The target is the pentacotripeptide-repeat region of a PRORP domain-containing protein from Brassicaceae: MITQGFVQPNHFTFSSAFKACGNLSDPRGGKQVLGHAFKRGLASNSSVANYVISMFVKSDKMEDARRAFESLSEKNLVSYNTFLDGTCRNLVFEEAFEIFREISERGLGVSAHTFASFLTGVASI

The starting design is a 64-residue minibinder: NEKESEEVEILEKEFRELIKEIEKQIKKTKDKKKKKRLKKIAKFAKEFFEVFIKFERKKKKKED

Computed backbone of the complex, before any changes:
């Protein structure tokens, strides 16, 4: 859903495209979509950026996910939980500890989904 | 809301069962390095749970 004839892509279009790329584990396609989002000034939209993080997490591209997360000028509850979920699912617990500490310092919460991911990761050790 | 409350109860039960298992392994483990790592994981898991449950309780209060 990057383009639909005469309708210009908006942040929902890009978010949907990144979600699809993540579900298909297609980070190459996701980087192409990201280039289009940058050209339209939509890559800085927090909703779009969070889907970029999620897409790279689902594609096992944690370094790219980290870059996307760190490049956000304003990180919110969704940003932190999306990235933390990725660290838990990929068993990068040292980084998970650090991200969790930042969440705690900022007075943010942890979603049920993210906590479930943490429990699953710990149980697999 | 009732679905969310049920999910939290399930996760709390899973958390407590996981902690019990980790604590059993700590008692069984004679390797000092492994024991130390298990203790760190258990401590972190307890802190993680407290932040999670505190946030969930705040959500319920605001709905009231």
């Amino acid at each position: 859903m990057i383009t639909q004839g005469f309708v210009q892509p908006n942040h929902f279009t890009f978010s949907s495209a990144f979600k699809a790329c993540g579900n298909l584990s297609d980070p190459r396609g996701g980087k192409q979509v990201l280039g289009h989002a940058f050209k339209r000034g939509l890559a800085s939209n927090s909703s779009v950026a969070n889907y970029v993080i999620s897409m790279f997490v689902k594609s096992d591209k944690m370094e790219d996910a980290r870059r996307a997360f760190e490049s956000l000028s304003e990180k919110n509850l969704v940003s932190y939980n999306t990235f933390l979920d990725g660290t838990c699912r990929n068993l990068v617990f040292e980084e998970a500890f650090e991200i969790f500490r930042e969440i705690s310092e900022r007075g943010l919460g942890v979603s049920a989904h993210t906590f479930a991911s943490f429990l699953t990761g710990v149980a697999s050790i | 809301n009732e679905k969310e409350s049920e999910e939290v109860e399930i996760l709390e039960k899973e958390f407590r069962e996981l902690i019990k298992e980790i604590e059993k392994q700590i008692k069984k483990t004679k390797d000092k390095k492994k024991k130390k790592r298990l203790k760190k994981i258990a401590k972190f898991a307890k802190e993680f749970f407290e932040v999670f449950i505190k946030f969930e309780r705040k959500k319920k209060k605001k709905e009231d």

The site is a largely hydrophobic stretch of target helices and loops. Binder helix 1 lays L11, F15 and L18 along target A112, F115, A116, L119, V122 and A123. Binder helix 2 runs from target E94 across F97, F100 and F118 to the loop at G109, V110 and S111. Every residue numbered above 64 belongs to the target.

All structures and binding outcomes here come from computation, not experiment. Each mutant is made from, and compared with, the best design so far, called the reference.

Does E56D tend to improve or spoil predicted binding? It seems to do neither. Binder E56, on helix 2, only grazes target A112, and the shorter aspartate keeps the charge while making no lasting contact. The starting design remains the reference.

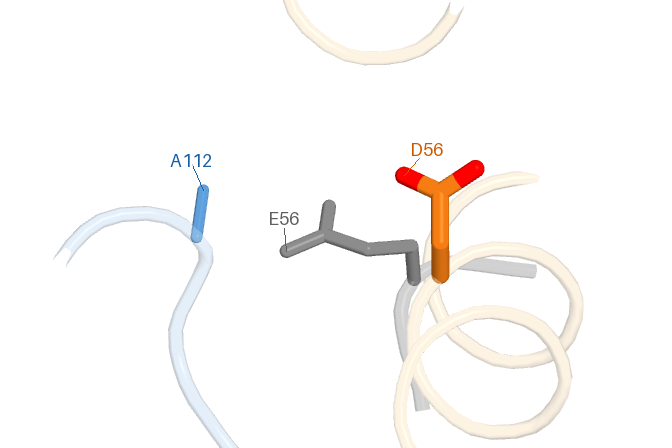
E56D beside target A112, with the old side chain gray, the new one orange and target residues blue. Each close-up shows one of several predicted models, with close polar atoms joined by dashes; the text counts only contacts that most of the models share.

Does I41L help or harm binding? It is predicted to help. Both isoleucine and leucine rest against target V122 from helix 2, so the contacts do not explain the gain, though leucine's greater preference for helices may contribute. I41L is carried forward in the new reference.

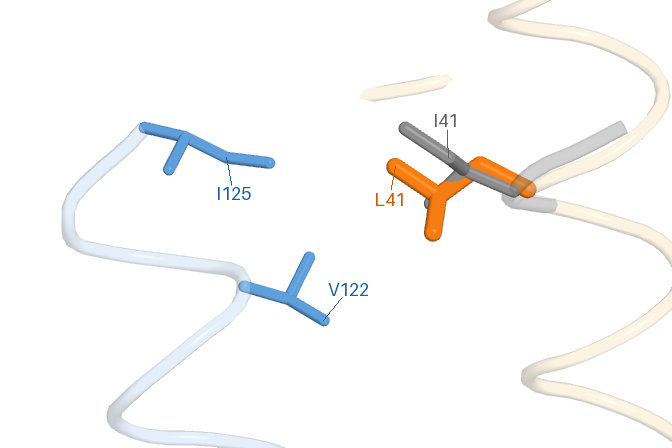
I41L with target V122 and I125.

Does F44Y+A45Q+F52L+F55W improve binding? No, predicted binding is far worse, and the mutant cannot be placed reliably. In the reference, these helix 2 residues cover much of the site: F44 meets target F97, F100 and F118, A45 meets F118, F52 spans V110 to A112 and F115, and F55 meets G109. Added polarity and altered bulk plausibly disrupt this face, but no single mutation can be blamed.

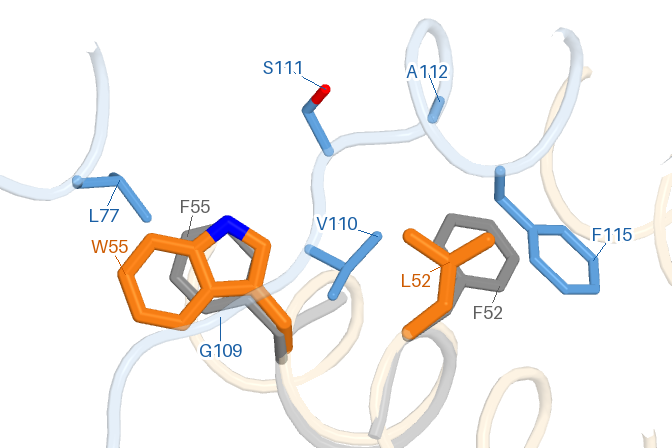
F52L and F55W laid onto the reference pose, with target L77, G109, V110, S111, A112 and F115.

Is Q25R likely to strengthen binding? No, it is predicted to be neutral. Binder Q25 on helix 1 has no stable partner, whereas arginine reaches the backbone of target I125 with a hydrogen bond. That bond may only repay the cost of restraining a long side chain, and the mutation is not kept.

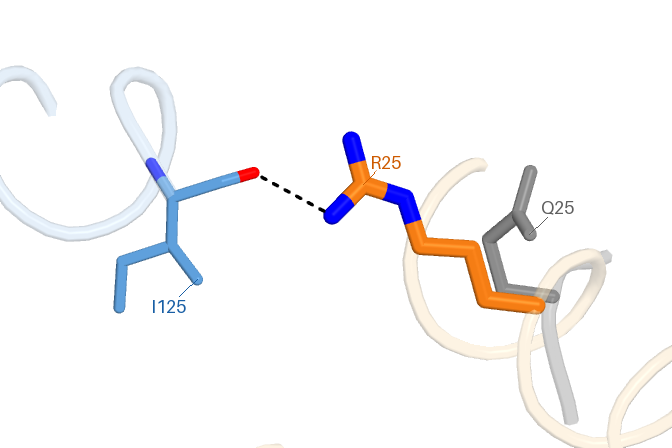
Q25R with target I125.

Does F55L leave binding better or worse than the reference? Far worse, in the prediction. The ring of binder F55 lies against target G109, and with leucine no dependable pose emerges. Glycine leaves the loop backbone exposed, and a flat ring probably covers it better than a short, branched side chain.

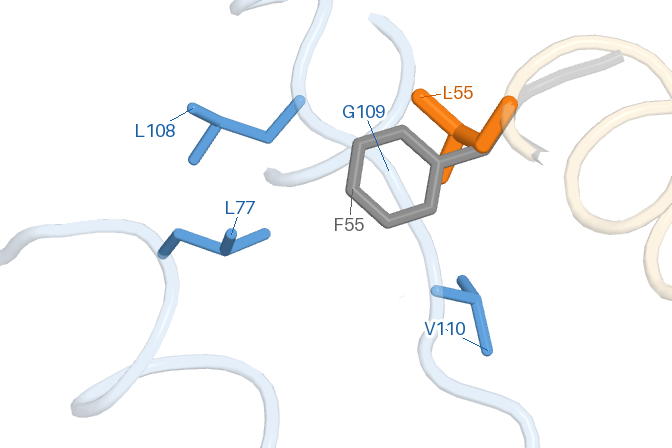
F55L laid onto the reference pose, with target L77, L108, G109 and V110.

Does K40H+L41A+F44H+E47Q tend to improve or spoil binding? It is computed to spoil it badly, leaving the binder's placement uncertain. In the reference, K40 has no steady partner, L41 meets target V122, F44 sits among F97, F100 and F118, and E47 leans on F100. Shrinking L41 and making the ring at 44 polar may strip away hydrophobic packing, although the four effects cannot be separated.

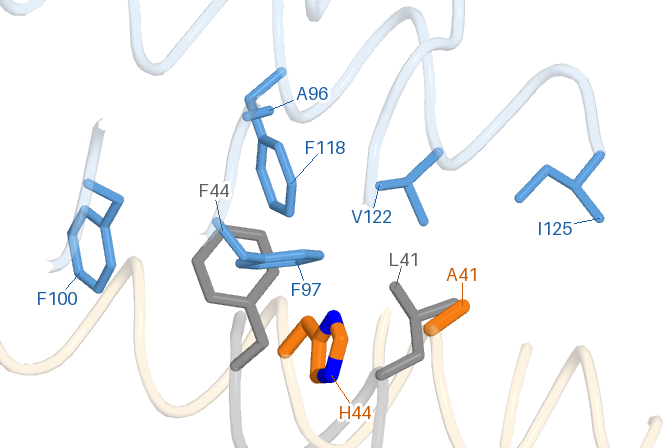
F44H and L41A with target F97, F100, F118 and V122.

Does F15M help or harm? It greatly harms predicted binding. On helix 1, methionine still touches target F115 and L119, as phenylalanine does, and binder I22 and L41 even gain contacts with target V122 and F93, respectively. The contacts do not account for the loss; perhaps a flexible chain fills this space less well than a rigid ring.

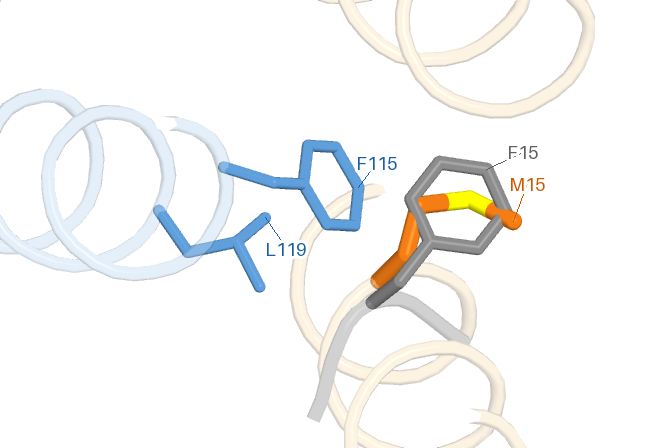
F15M with target F115 and L119.

Does L41A+F44L+F49N+F55L improve binding? No, it makes modelled binding much worse, with no trustworthy pose. Every mutation shrinks a binder side chain that touches the target: L41 at V122, F44 at the aromatic cluster, F49 at F115 and F55 at G109. F55L is very damaging alone, so this result says little about the other three.

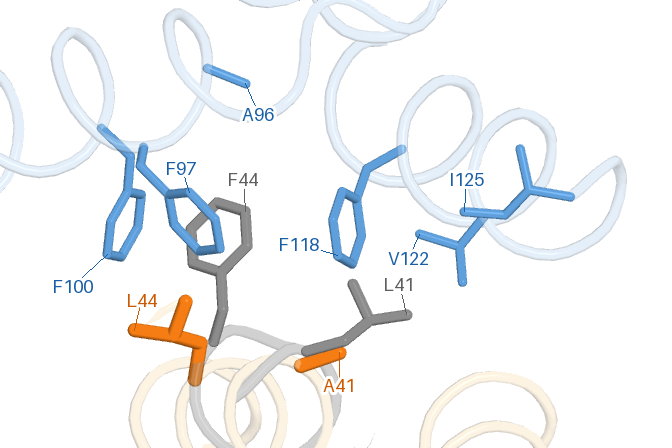
F44L and L41A laid onto the reference pose, with target F97, F100, F118 and V122.

Is F48Y likely to strengthen binding? No, it is expected to weaken it sharply. Binder F48 sits at the center of the interface among target L84, F100, V110, F115 and F118. Tyrosine keeps all but L84, while binder K40 gains a salt bridge to target E94 and L41 reaches F93. The cost of burying a hydroxyl in this oily pocket probably outweighs those additions.

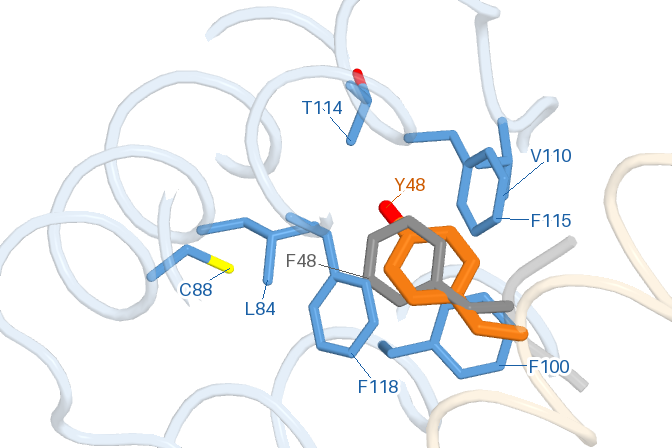
F48Y with target L84, F100, V110, F115 and F118.

Does V51W leave binding better or worse? Much worse, by prediction, and no reliable arrangement of the complex is found. The compact valine on helix 2 fits against target F100 and V110. Tryptophan's double ring is probably too large for that gap and may hold the helix away from the site.

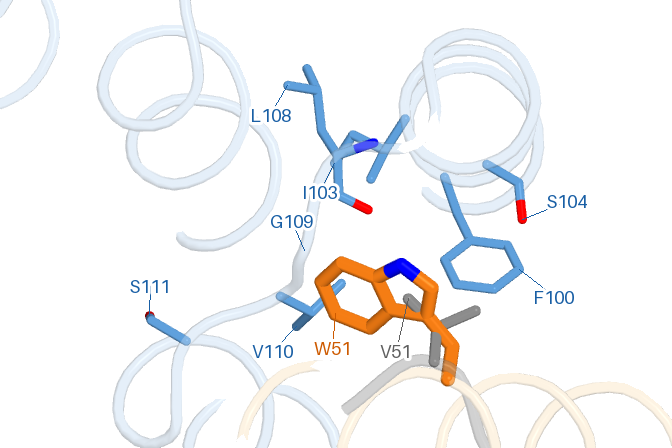
V51W laid onto the reference pose, with target F100, S104, L108 and V110.

Does L11K+F15M+F48Y+V51Y tend to improve or spoil binding? It spoils predicted binding severely, and the pose shifts. Binder Y48 gains hydrogen bonds to target T114 and the S111 backbone, and Y51 gains one to the L108 backbone. However, K11 keeps only target A112, losing leucine's contacts with F115 and A116, and M15 loses L119. F15M and F48Y are each harmful alone, and the new hydrogen bonds apparently cannot make up for the disturbed packing.

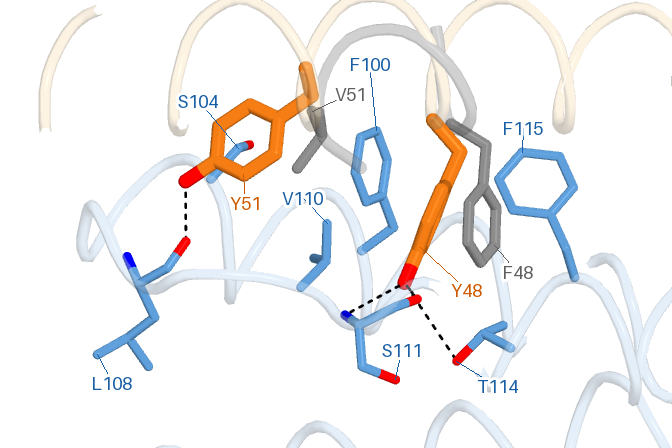
F48Y and V51Y with target F100, L108, V110, S111, T114 and F115.

Does E14Q help or harm binding? Neither, really, as modelled. Glutamate and glutamine at this helix 1 position both just brush target L119, so the charge seems unimportant. A salt bridge appears between binder K40 and target E94 without evident benefit, and the reference still carries only I41L.

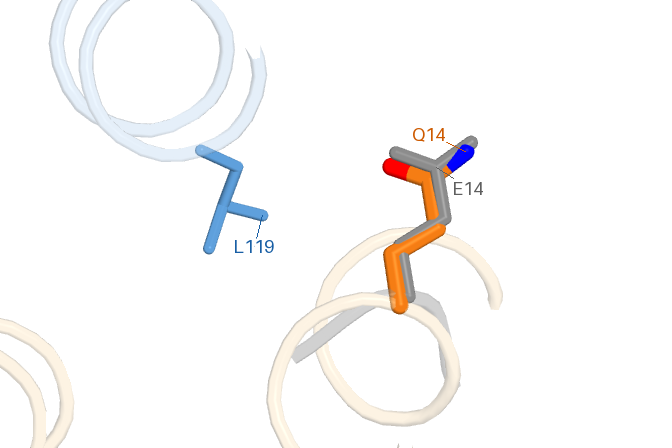
E14Q with target L119.

Does E14R+F44I+V51I+F55Q improve binding? No, it makes predicted binding worse. Binder R14 settles against target L119 and hydrogen-bonds to T120, but I44 loses phenylalanine's contact with F100, and I51 trades V110 for S104. Q55 stays on G109 and bonds to the V110 backbone, while binder F52 loses V110 and S111. Looser packing on the target loop is a plausible cause, though no mutation is isolated here.

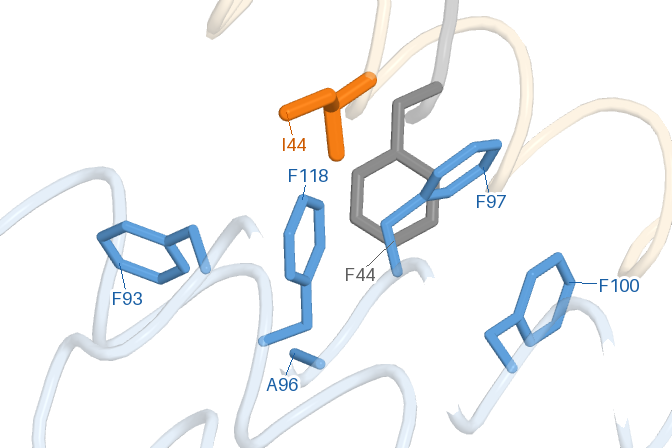
F44I with target F93, F97, F100 and F118.

Is E21R+R37F+F44I+F48L likely to strengthen binding? Yes, it is predicted to, and all four mutations enter the reference. Binder R37, paired with target E94 in the starting design, has no steady contact in the I41L design, whereas F37 reaches target F93, F97 and I125. I44 keeps F97 and F100 but gives up F118, L48 keeps all its pocket partners except L84, and R21 merely skims A123, where E21 has no lasting contact.

Binder L41 also gains target F97 and F118, and K40 forms a salt bridge with E94. The new ring may extend the hydrophobic interface while smaller nonpolar residues let helix 2 settle, but the credit belongs to the set.

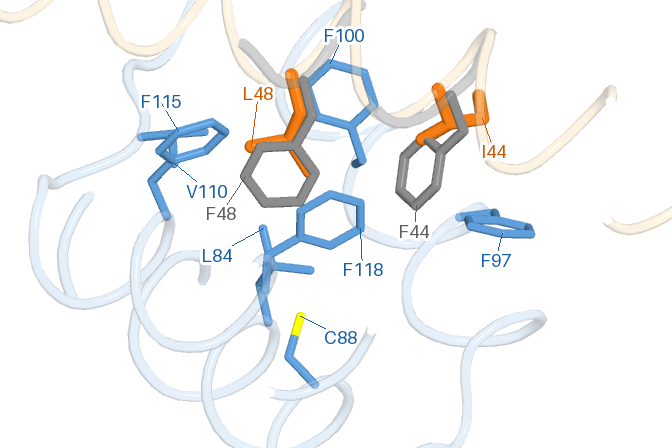
F48L and F44I with target L84, F97, F100, V110, F115 and F118.

Does F15Y+F37V+V51F+F55Y leave binding better or worse than this reference? Far worse, as computed. Binder V37 loses the ring's contacts with target F93, F97 and I125. F51 leaves G109 and V110 for S104, Y55 loses V110 and S111, and Y15 keeps F115 and L119. Binder L41 also parts from F118 and V122. Packing seems to erode at both ends of the site, with each mutation's share unknown.

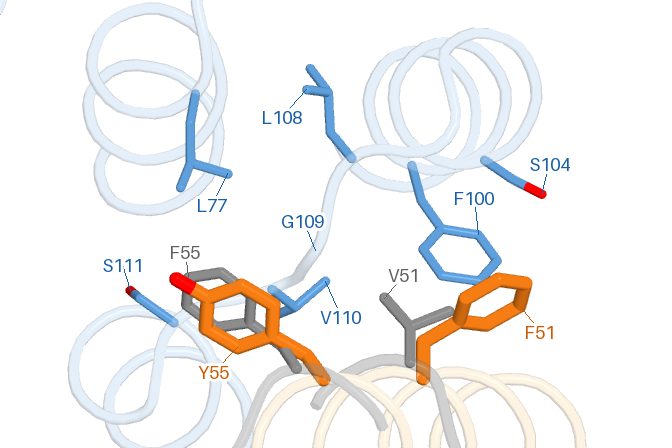
V51F and F55Y with target L77, F100, S104, G109, V110 and S111.

Does L48V tend to improve or spoil binding? It is predicted to spoil it greatly. Valine loses target V110 and picks up F97 as the pose shifts, and binder F37 comes away from target F93 and F97. Valine is probably too short for the central pocket, and it also favors helices less than leucine does.

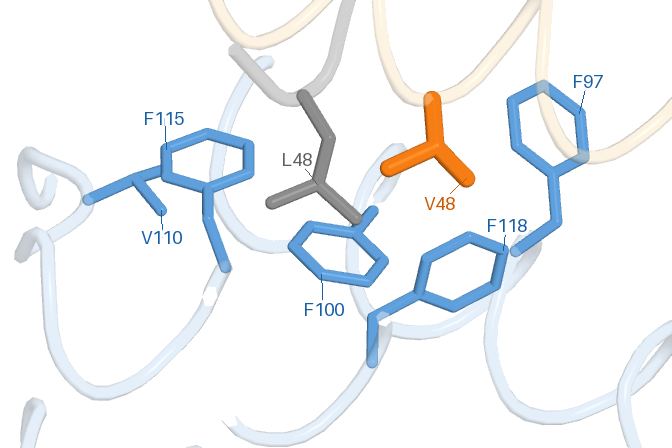
L48V with target F97, F100, V110, F115 and F118.

Does F55Q help or harm? It harms modelled binding. Binder F55 now covers target L77, G109, V110 and S111, whereas glutamine lies only against G109 and hydrogen-bonds to the V110 backbone. That bond may explain why the loss is milder than with leucine, although the two mutants have different references.

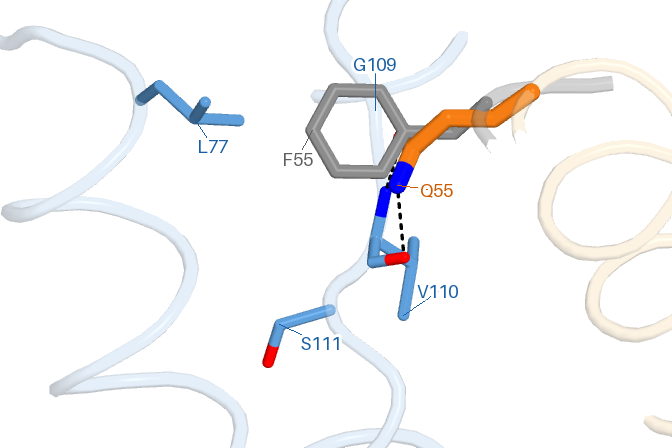
F55Q with target L77, G109, V110 and S111.

Does K34R improve binding? No, the prediction is roughly neutral. Binder K34 on helix 2 makes no persistent contact, and arginine, with the same charge, only grazes target I125. So light a touch at the rim seems to add little, and the mutation is not kept.

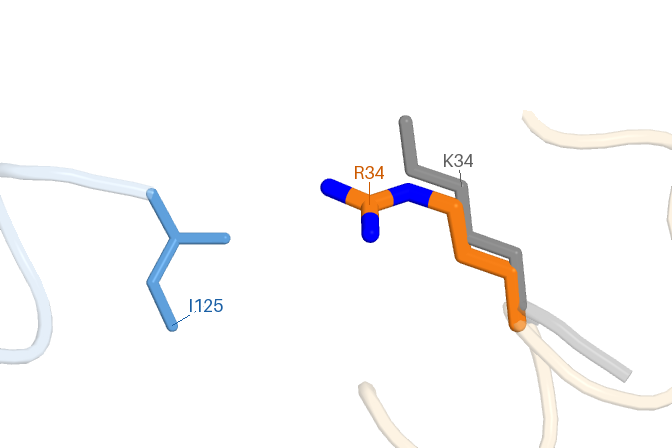
K34R with target I125.

Is I53L likely to strengthen binding? No, it is expected to be neutral. Neither side chain at this helix 2 position engages the target, which probably explains why the swap matters less here than at binder position 41. The reference is unchanged.

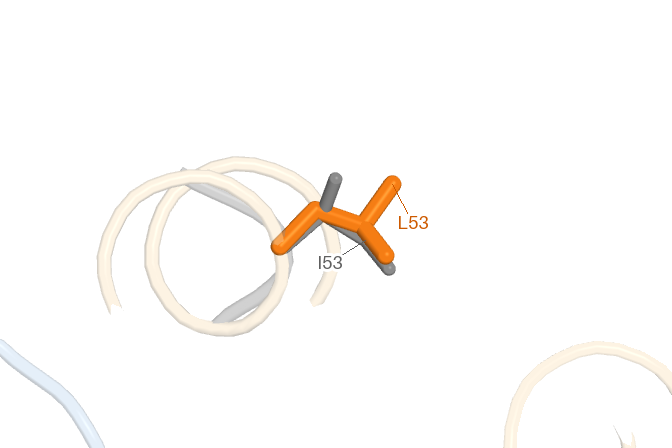
I53L, with no target residue close enough to be drawn.

The best design overall carries E21R+R37F+I41L+F44I+F48L. It has a confidently modelled interface and is predicted to bind far better than the start: NEKESEEVEILEKEFRELIKRIEKQIKKTKDKKKKKFLKKLAKIAKELFEVFIKFERKKKKKED

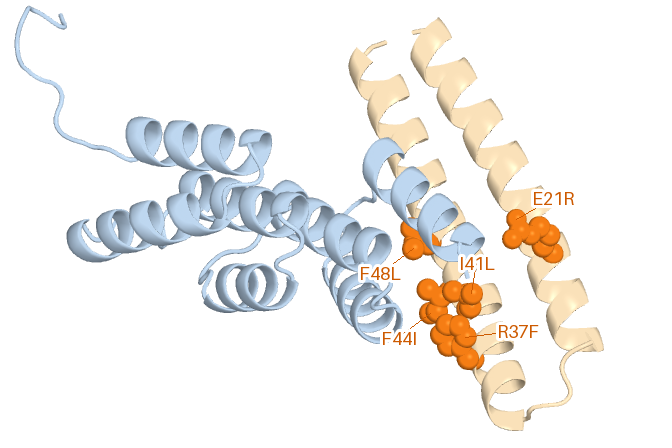
The final complex, with the target pale blue, the binder pale orange and side chains that differ from the start as orange spheres.

For this target, the predictions favor a continuous hydrophobic face with closely matched side-chain sizes. On binder helix 1, L11, F15 and L18 cover the target helix from A112 to A123, with phenylalanine strongly preferred to methionine at 15. On helix 2, leucine is preferred to isoleucine at 41, and F37, I44 and L48 are favored as a group against the target's phenylalanines. Position 48 appears to need a nonpolar residue with enough reach, such as leucine or phenylalanine. Beside the target loop from G109 to S111, the favored arrangement is a compact V51 with the rings of F52 and F55.

The predictions argue against tyrosine or valine at binder position 48, tryptophan at 51, and leucine or glutamine at 55. Single mutations at the peripheral positions 14, 25, 34, 53 and 56 make little difference, and extra hydrogen bonds or salt bridges do not appear to compensate for poorer hydrophobic packing.